Biochemist: The target is a TfoX N-terminal domain-containing protein from Bacteroidota.

Target sequence: MLFNMNHPLAPYIKTIECIESQLFWKPSLKVGKHHFACFFKEALVVKIGAEAIQHRSKEFIGSELFDPSGKGRPMKDWLQIPVEYEAHWEHLISDAYNRATADL

Starting binder sequence: SREEKIIQQLVDIFLEILEESKNLKEFKSRVSRVLKKVAPKLSREIAKRILEKFEKEFPDDAVMDEDEVIEIIYSILDEALQLAEKLKKKKQ

The two are predicted to dock like this:
Amino acid sequence: MLFNMNHPLAPYIKTIECIESQLFWKPSLKVGKHHFACFFKEALVVKIGAEAIQHRSKEFIGSELFDPSGKGRPMKDWLQIPVEYEAHWEHLISDAYNRATADL
Amino acid sequence: SREEKIIQQLVDIFLEILEESKNLKEFKSRVSRVLKKVAPKLSREIAKRILEKFEKEFPDDAVMDEDEVIEIIYSILDEALQLAEKLKKKKQ
């Protein structure tokens, strides 16, 4: 299945109104038709948008634009954040969720 | 499984087509030609799902940037992979 009890994103499902899905061959969080978070190579990946990334990437040393293929195709709206910043995951996931629901 | 590998390979093929295509119309045309060649190698339900989702997500009047297209490519083929896994379990 997409999530199990030990998946890094499993605790956050209960704190926000979203469903389990799959994107980039990995379990993802989805609200409506919008995917907004996944976990990849021990890093949190969140869709917070290019403007937010420009401001927030300075807070997270080692963060990068997410490249799901690994072949030099970084996505503008998805930020990959190292596991060292786990204390910030809930806040980042909330920001991505709020962005995903802004058009409702 | 062989079907699951084909589905995963289609992502790489579609991303390469996207890089090479001049516009969305060319992308859709080239992807459609690949899908016609690949469909006989997939189960009927999987092939049908991919073709239906591709048509739905890329209507002729679509205006999308490259990142939106990349997300949709993965979304279609992630769904196909999940369906393939589900159908394999039903045979068990």
């Amino acid at each position: 299945m997409l999530f199990n009890m030990n998946h890094p994103l499993a605790p956050y499902i209960k704190t926000i109104e979203c469903i389990e899905s799959q994107l980039f061959w990995k379990p993802s969080l989805k609200v409506g038709k919008h995917h907004f978070a996944c976990f990849f190579k021990e890093a949190l990946v969140v869709k917070i948008g290019a403007e937010a990334i420009q401001h927030r990437s300075k807070e997270f040393i080692g963060s990068e634009l997410f490249d799901p293929s690994g072949k030099g195709r970084p996505m503008k709206d998805w930020l990959q954040i190292p596991v060292e910043y786990e204390a910030h995951w809930e806040h980042l996931i909330s920001d991505a969720y709020n962005r995903a629901t802004a058009d409702l | 499984s062989r079907e699951e590998k084909i589905i995963q390979q289609l992502v790489d093929i579609f991303l390469e087509i996207l890089e090479e295509s001049k516009n969305l119309k060319e992308f859709k045309s080239r992807v459609s030609r690949v899908l016609k060649k690949v469909a006989p190698k997939l189960s009927r339900e999987i092939a049908k799902r991919i073709l239906e989702k591709f048509e739905k997500e890329f209507p002729d009047d679509a205006v999308m940037d490259e990142d939106e297209v990349i997300e949709i490519i993965y979304s279609i083929l992630d769904e196909a992979l999940q369906l393939a896994e589900k159908l394999k379990k039903k045979k068990q």

Structural biologist: Every structure and outcome here is a computed prediction, and no binding has been measured.

Biochemist: The first round gives the binder arginine in place of Gln8, which rests on target Trp25, and valine in place of Asp78. That aspartate lies against target Gln22, Leu23 and Trp25, hydrogen-bonding to Gln22 and the backbone of Phe24 and Trp25. Is the binder stickier?

Structural biologist: No, it is predicted to be far less sticky, with no reliable placement on the target. Valine cannot make those hydrogen bonds, a likely cost, though either substitution could contribute.

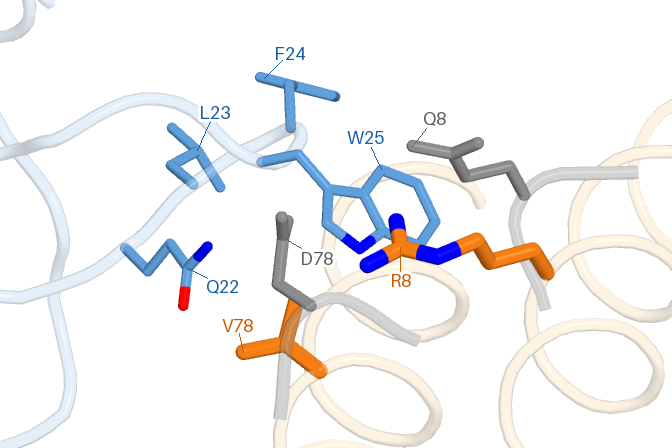
Valine in place of Asp78 and arginine in place of Gln8 near target Gln22 to Trp25, with old side chains gray, new ones orange and target residues blue. Each close-up shows one of several predicted models, with close polar atoms joined by dashes; the text goes by what most predictions agree on, which may be fewer bonds.

Biochemist: Is histidine in place of Asp78 an improvement, together with asparagine in place of Gln82, which touches target Gln22?

Structural biologist: No, a large predicted regression, leaving the binding mode uncertain. Backbone NH groups suit a compact carboxylate, and histidine is probably a poor stand-in.

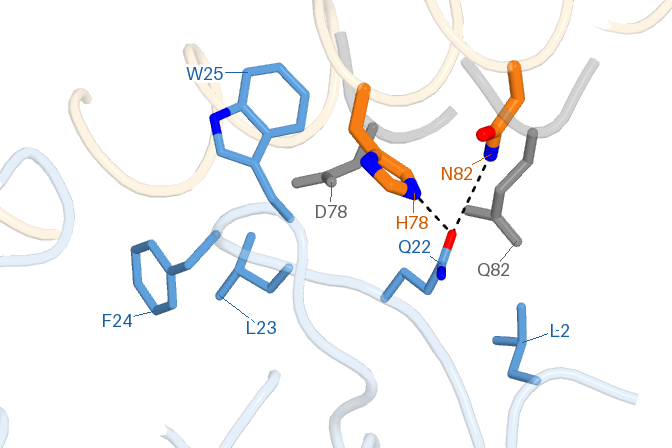
Histidine in place of Asp78 and asparagine in place of Gln82, near target Gln22 to Trp25.

Biochemist: Would phenylalanine in place of Leu81, which sits against target Trp25, and tyrosine in place of Gln82 loosen the hold?

Structural biologist: No, the modelled hold is about unchanged, so the parent, our best design so far, stays. Both rings keep the old partners, while binder Asp78 loses its bond to target Gln22. There seems to be room for bulk here, but no net reward.

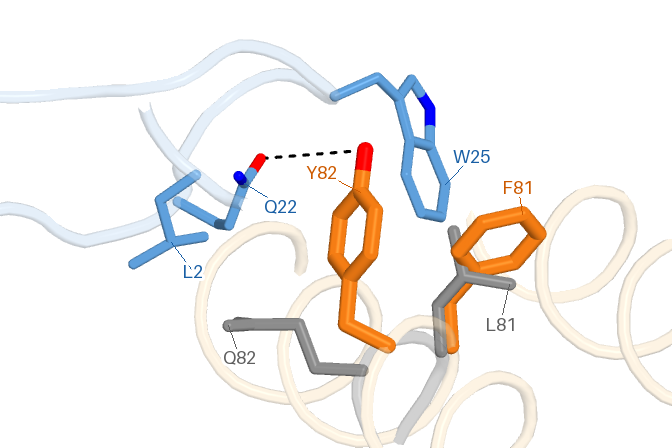
Phenylalanine in place of Leu81 and tyrosine in place of Gln82, with target Gln22 and Trp25.

Biochemist: Next come tyrosine in place of Leu15, which touches target Arg73, and tyrosine in place of Asp67, which contacts target Met75 and Lys76 and bonds to the lysine's backbone. Keep or drop?

Structural biologist: Drop it; predicted binding suffers badly, and no dependable complex emerges. The rings may crowd that target loop, and one removes a negative charge beside a lysine.

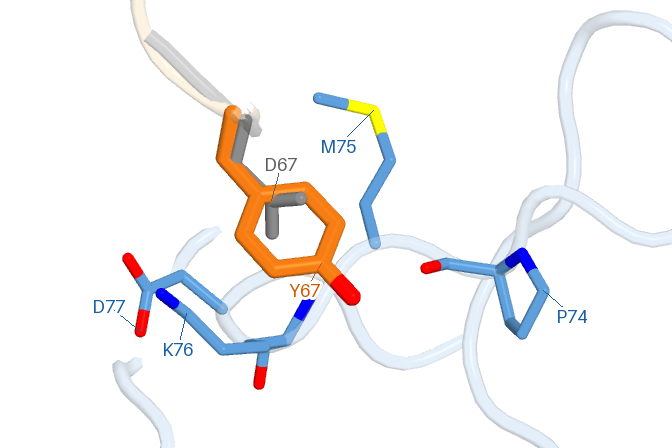
Tyrosine in place of Asp67, overlaid on the parent's pose near target Met75 and Lys76.

Biochemist: Does arginine in place of Gln8 make it stickier when paired with isoleucine in place of Ser75, which only grazes target Leu23?

Structural biologist: Yes, stickier in the prediction, and this becomes the parent. Binder Arg8 still lies on target Trp25, while Ile75 reaches target Leu23 and His35, plausibly covering surface that serine leaves bare. The credit is shared, but tolerance of Arg8 points to the valine as the first round's problem.

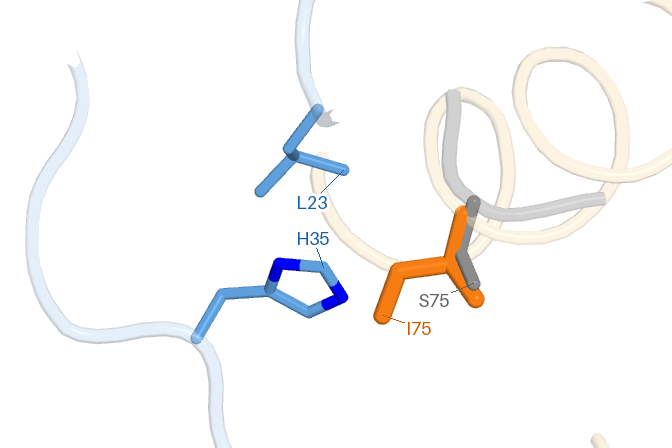
Isoleucine in place of Ser75, with target Leu23 and His35.

Biochemist: Now leucine in place of Ile7, which brushes target Trp25, and arginine in place of Glu66, which has no stable partner. An improvement?

Structural biologist: Yes, a large predicted improvement, and both carry forward. Leu7 remains marginal, but Arg66 lies against target Arg73 and hydrogen-bonds to the backbone of target Pro74. Relative to the parent, binder Glu71 gains a bond to target Trp78, Tyr74 bonds to the backbone of target Ser69, and Leu77 meets target Trp25. Arginine's reach to a backbone carbonyl may outweigh the nearby positive charge, though its effect isn't isolated.

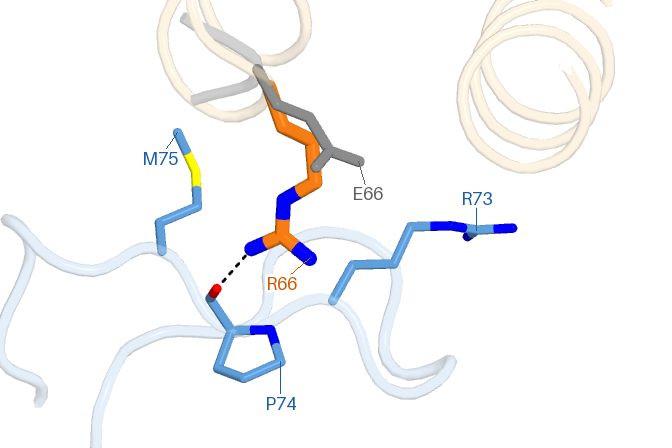
Arginine in place of Glu66, with target Arg73, Pro74 and Met75.

Biochemist: Would you expect a looser hold from leucine in place of Val11, which touches target Trp25, and tryptophan in place of Glu85, which makes no lasting contact?

Structural biologist: Yes, the computed hold loosens. Leu11 still meets target Trp25, Trp85 reaches target Gln22, and binder Asp12 forms a salt bridge with target Lys71. Those contacts don't explain the decline.

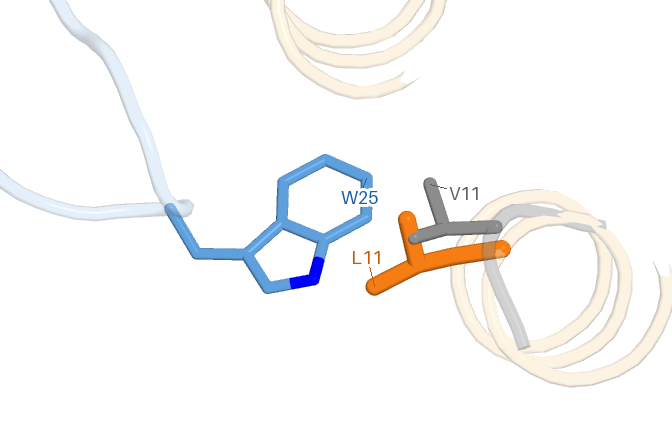
Leucine in place of Val11, with target Trp25.

Biochemist: Would you keep or drop alanine in place of Val11, with leucine in place of Gln82, the neighbor of target Gln22?

Structural biologist: Keep it; predicted binding improves, making it the parent. Ala11 hardly reaches target Trp25, Leu82 rests on target Gln22, and binder Tyr74 loses its bond to target Ser69. Perhaps a smaller residue lets the tryptophan settle, consistent with the Leu11 result, but Leu82, with its good helix propensity, could equally be responsible.

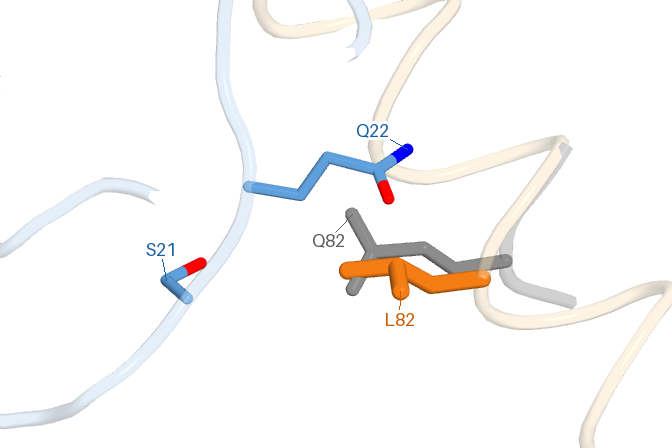
Leucine in place of Gln82, with target Ser21 and Gln22.

Biochemist: Binder Asp67 now also forms a salt bridge with target Lys76, and binder Ile70 touches target Met75. Do tryptophan in place of Asp67 and leucine in place of Ile70 make it stickier?

Structural biologist: No, much less sticky by prediction, with no trustworthy pose. Losing the aspartate's charge and backbone bond seems costlier than exchanging similar hydrophobic residues.

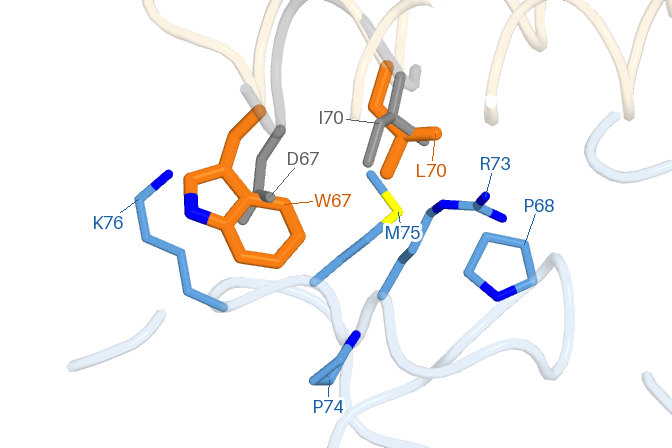
Tryptophan in place of Asp67 and leucine in place of Ile70, overlaid on the parent's pose near target Met75 and Lys76.

Biochemist: Consider aspartate in place of Glu19, which lies against target Arg73 in a salt bridge, and glutamate in place of Asp78, with its three hydrogen-bond partners. Is that an improvement?

Structural biologist: No, a predicted regression. Asp19 keeps the bridge but not the packing. Glu78 keeps its bond to the target Trp25 backbone, losing those to Gln22 and Phe24. Binder Arg66 loses its backbone bond and sits close to the like charge of target Arg73, among other shifts. With charges preserved, length appears to matter.

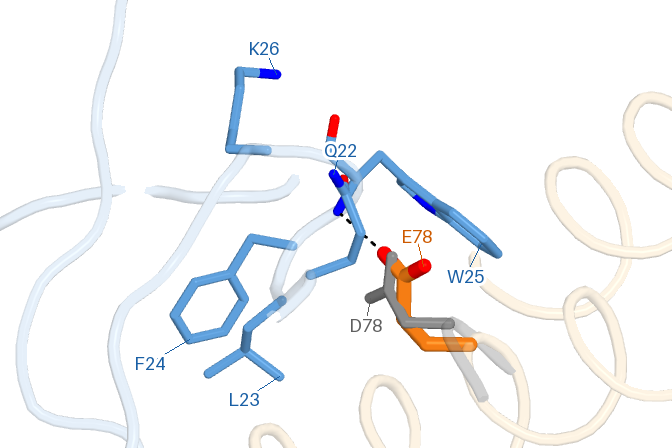
Glutamate in place of Asp78, with target Gln22 to Lys26.

Biochemist: Binder Glu71 forms a salt bridge with target Lys47, and both touches and hydrogen-bonds to target Trp78. Would leucine in place of Glu71 and tryptophan in place of Asp78 loosen the hold?

Structural biologist: Yes, the predicted hold loosens greatly, and the placement becomes unreliable. Neither hydrophobic side chain can accept hydrogen bonds, so two polar anchors presumably disappear together.

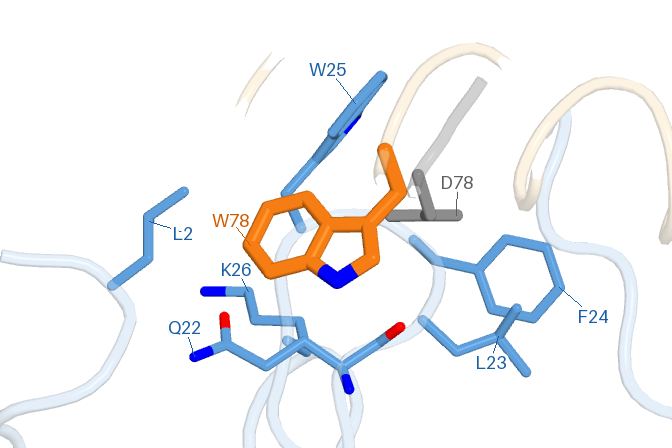
Tryptophan in place of Asp78, with target Gln22 to Lys26.

Biochemist: Keep or drop methionine in place of Leu7, at the fringe of target Trp25, with tyrosine in place of Ile70, which rests on target Met75?

Structural biologist: Drop it; modelled binding suffers. Met7 does settle against target Trp25. Tyr70 touches target Pro68, Arg73 and Met75, and bonds to the target's own Asp67 and its Arg73 backbone. But binder Arg66 loses both its contacts, and binder Asp67 leaves target Met75. The ring may displace interactions worth more than those it adds.

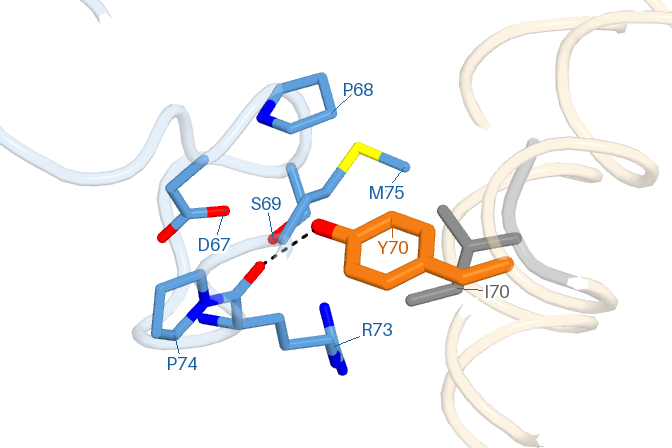
Tyrosine in place of Ile70, with target Asp67, Pro68, Arg73 and Met75.

Biochemist: Is the binder stickier with glutamate in place of Asp78, this time alongside tyrosine in place of Lys41, which has no regular target contact?

Structural biologist: No, it is computed to be far less sticky. Tyr41 finds no steady partner, and Glu78 keeps both backbone bonds but not the one to target Gln22. Binder Leu82 also leaves Gln22, while Ala11 meets target Trp25. Such modest shifts don't account for so large a fall.

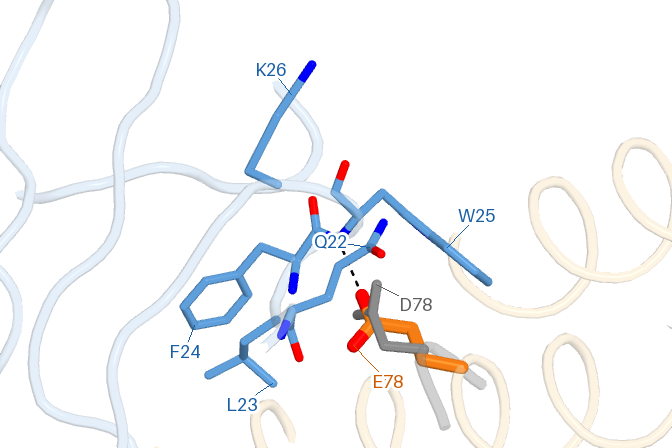
Glutamate in place of Asp78, beside target Gln22, Phe24 and Trp25.

Biochemist: Binder Tyr74 nestles against target Phe24, Trp25 and Pro68. Does isoleucine in place of Tyr74, again with glutamate in place of Asp78, represent an improvement?

Structural biologist: No, a severe predicted regression, without a credible pose. Isoleucine probably cannot span that patch of rings, although Glu78 is already suspect.

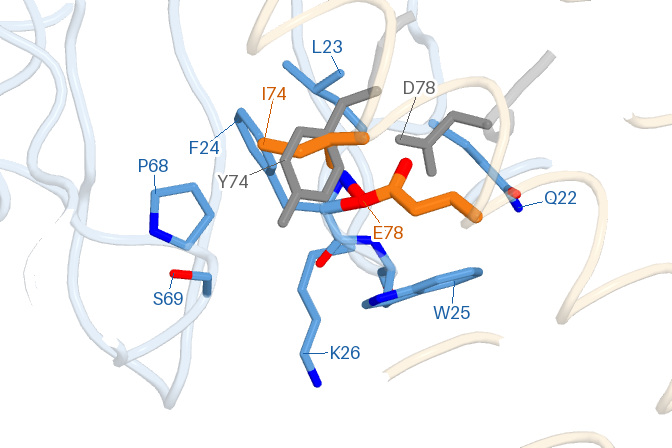
Isoleucine in place of Tyr74 and glutamate in place of Asp78, near target Phe24, Trp25 and Pro68.

Biochemist: Would the hold loosen with tyrosine in place of Asp12, now only skimming target Lys71, and methionine in place of Glu71, the partner of target Lys47 and Trp78?

Structural biologist: Yes, it is expected to loosen sharply, with the binder's position in doubt. Methionine has glutamate's reach but no charge, which likely leaves the lysine unpaired.

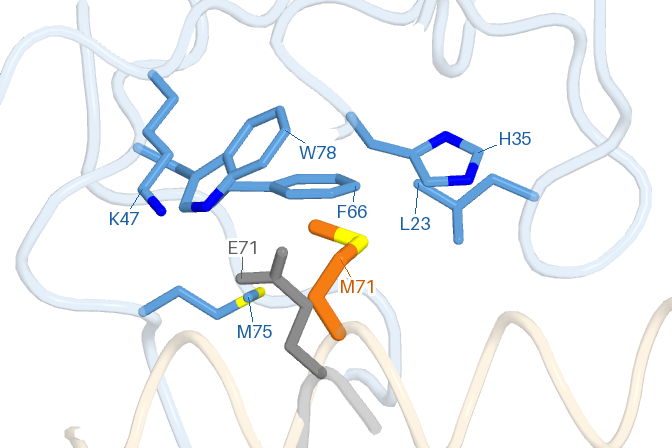
Methionine in place of Glu71, with target Lys47, Met75 and Trp78.

Biochemist: What about arginine in place of Glu71 and glutamine in place of Asp78, at those same two polar sites? Keep or drop?

Structural biologist: Drop it; predicted binding falls steeply, and no arrangement is convincing. Arginine would bring a positive charge toward target Lys47, and glutamine is longer than aspartate and neutral. Polarity alone seems insufficient.

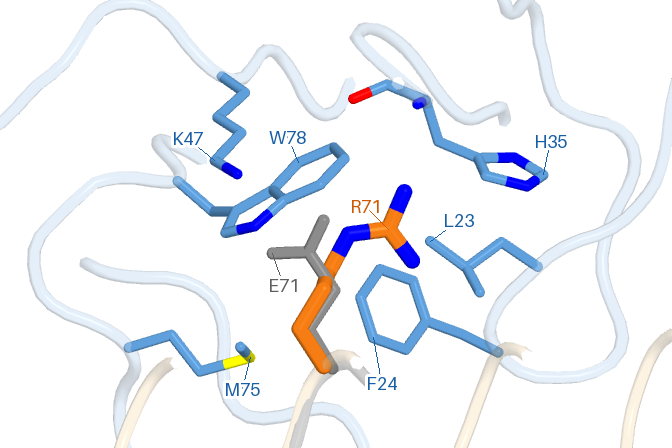
Arginine in place of Glu71, overlaid on the parent's pose near target Lys47 and Trp78.

Biochemist: Does tryptophan in place of Leu15, beside target Arg73, make it stickier when combined with phenylalanine in place of Glu71?

Structural biologist: No, the prediction is much less sticky, with no settled pose. Phenylalanine forfeits the salt bridge and hydrogen bond, probably the common cost of replacing Glu71, and tryptophan may be too bulky.

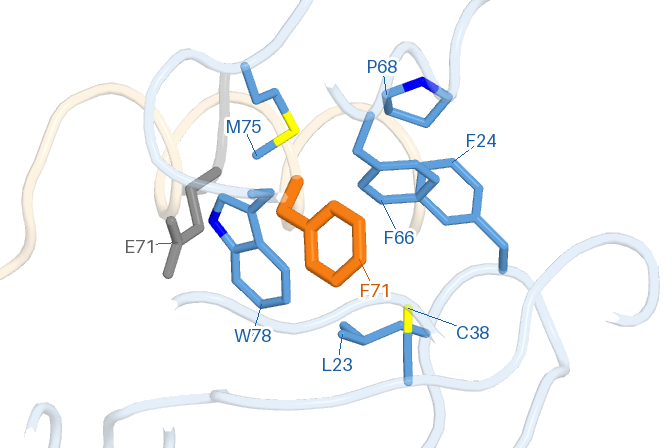
Phenylalanine in place of Glu71, with target Phe24, Met75 and Trp78.

Biochemist: Binder Glu19 pairs with target Arg73, and binder Asp65, in a loop, with target Lys76. Is phenylalanine in place of each an improvement?

Structural biologist: No, a major predicted regression, and the docking is uncertain. Two salt bridges are given up, and rings apparently cannot compensate beside these positive residues.

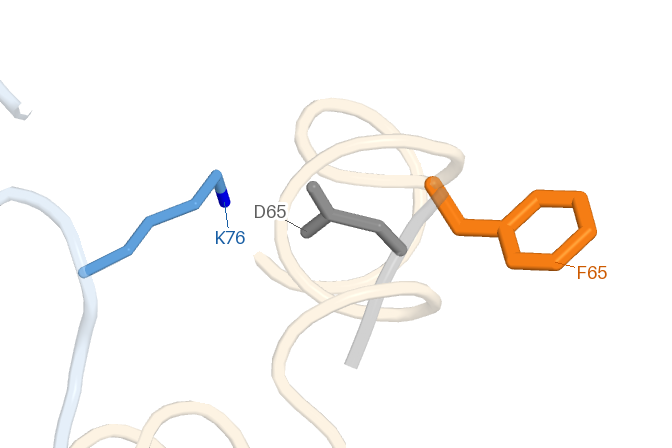
Phenylalanine in place of Asp65, overlaid on the parent's pose near target Lys76.

Biochemist: Would tryptophan in place of Asp12, near target Lys71, and tryptophan in place of Asp67, against target Met75 and Lys76, loosen the hold?

Structural biologist: Yes, the modelled hold is far looser, with no well-defined complex. Every aromatic replacement of Asp67 accompanies a large loss, suggesting that its small acidic side chain matters.

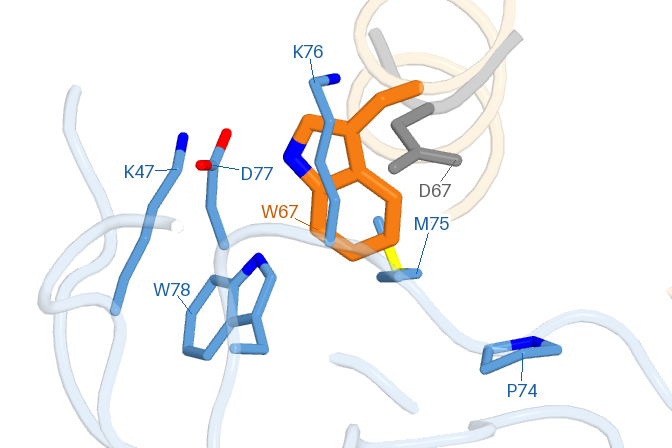
Tryptophan in place of Asp67, overlaid on the parent's pose near target Met75 and Lys76.

Biochemist: Which design comes out best overall?

Structural biologist: The parent from round eight, carrying Leu7, Arg8, Ala11, Arg66, Ile75 and Leu82. It is predicted to bind far better than the starting binder, with a confidently modelled interface.

Final sequence: SREEKILRQLADIFLEILEESKNLKEFKSRVSRVLKKVAPKLSREIAKRILEKFEKEFPDDAVMDRDEVIEIIYIILDEALLLAEKLKKKKQ

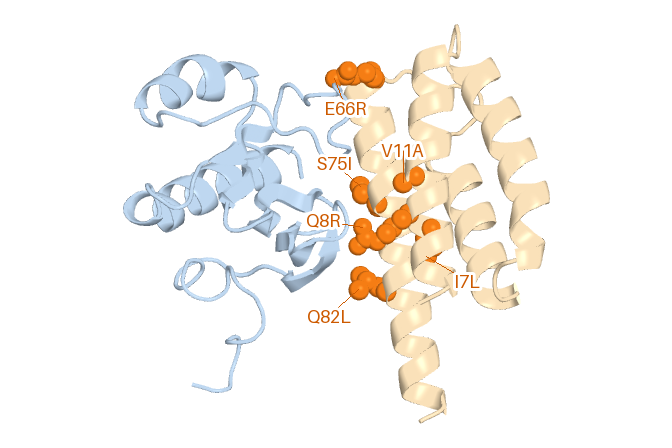
The final complex, with the target pale blue, the binder pale orange and the side chains that differ from the start as orange spheres.

Biochemist: So what does this target want from a binder?

Structural biologist: The predictions favor an interface carried mainly by the binder's fourth helix, with precisely placed acids: Asp78 at the backbone of target Phe24 and Trp25, Glu71 at target Lys47 and Trp78, and Asp67 at target Lys76. Binder Asp65 and Glu19 add salt bridges to target Lys76 and Arg73.

Around these, they favor close packing. Binder Tyr74 covers the target's patch of rings, while Arg8, Leu77 and Leu81 flank target Trp25. Binder Ile70 meets target Met75, and Leu15 meets target Arg73. The gains come with isoleucine at binder position 75, arginine at 66 reaching the target backbone, and alanine at 11 together with leucine at 82.

They disfavor trading those acids for hydrophobic or positive residues, lengthening Asp78 even to glutamate, and putting large rings at binder positions 15, 67 or 70. Extra contacts alone do not ensure better predicted binding. Since the substitutions all come in pairs, each single-position preference remains an inference.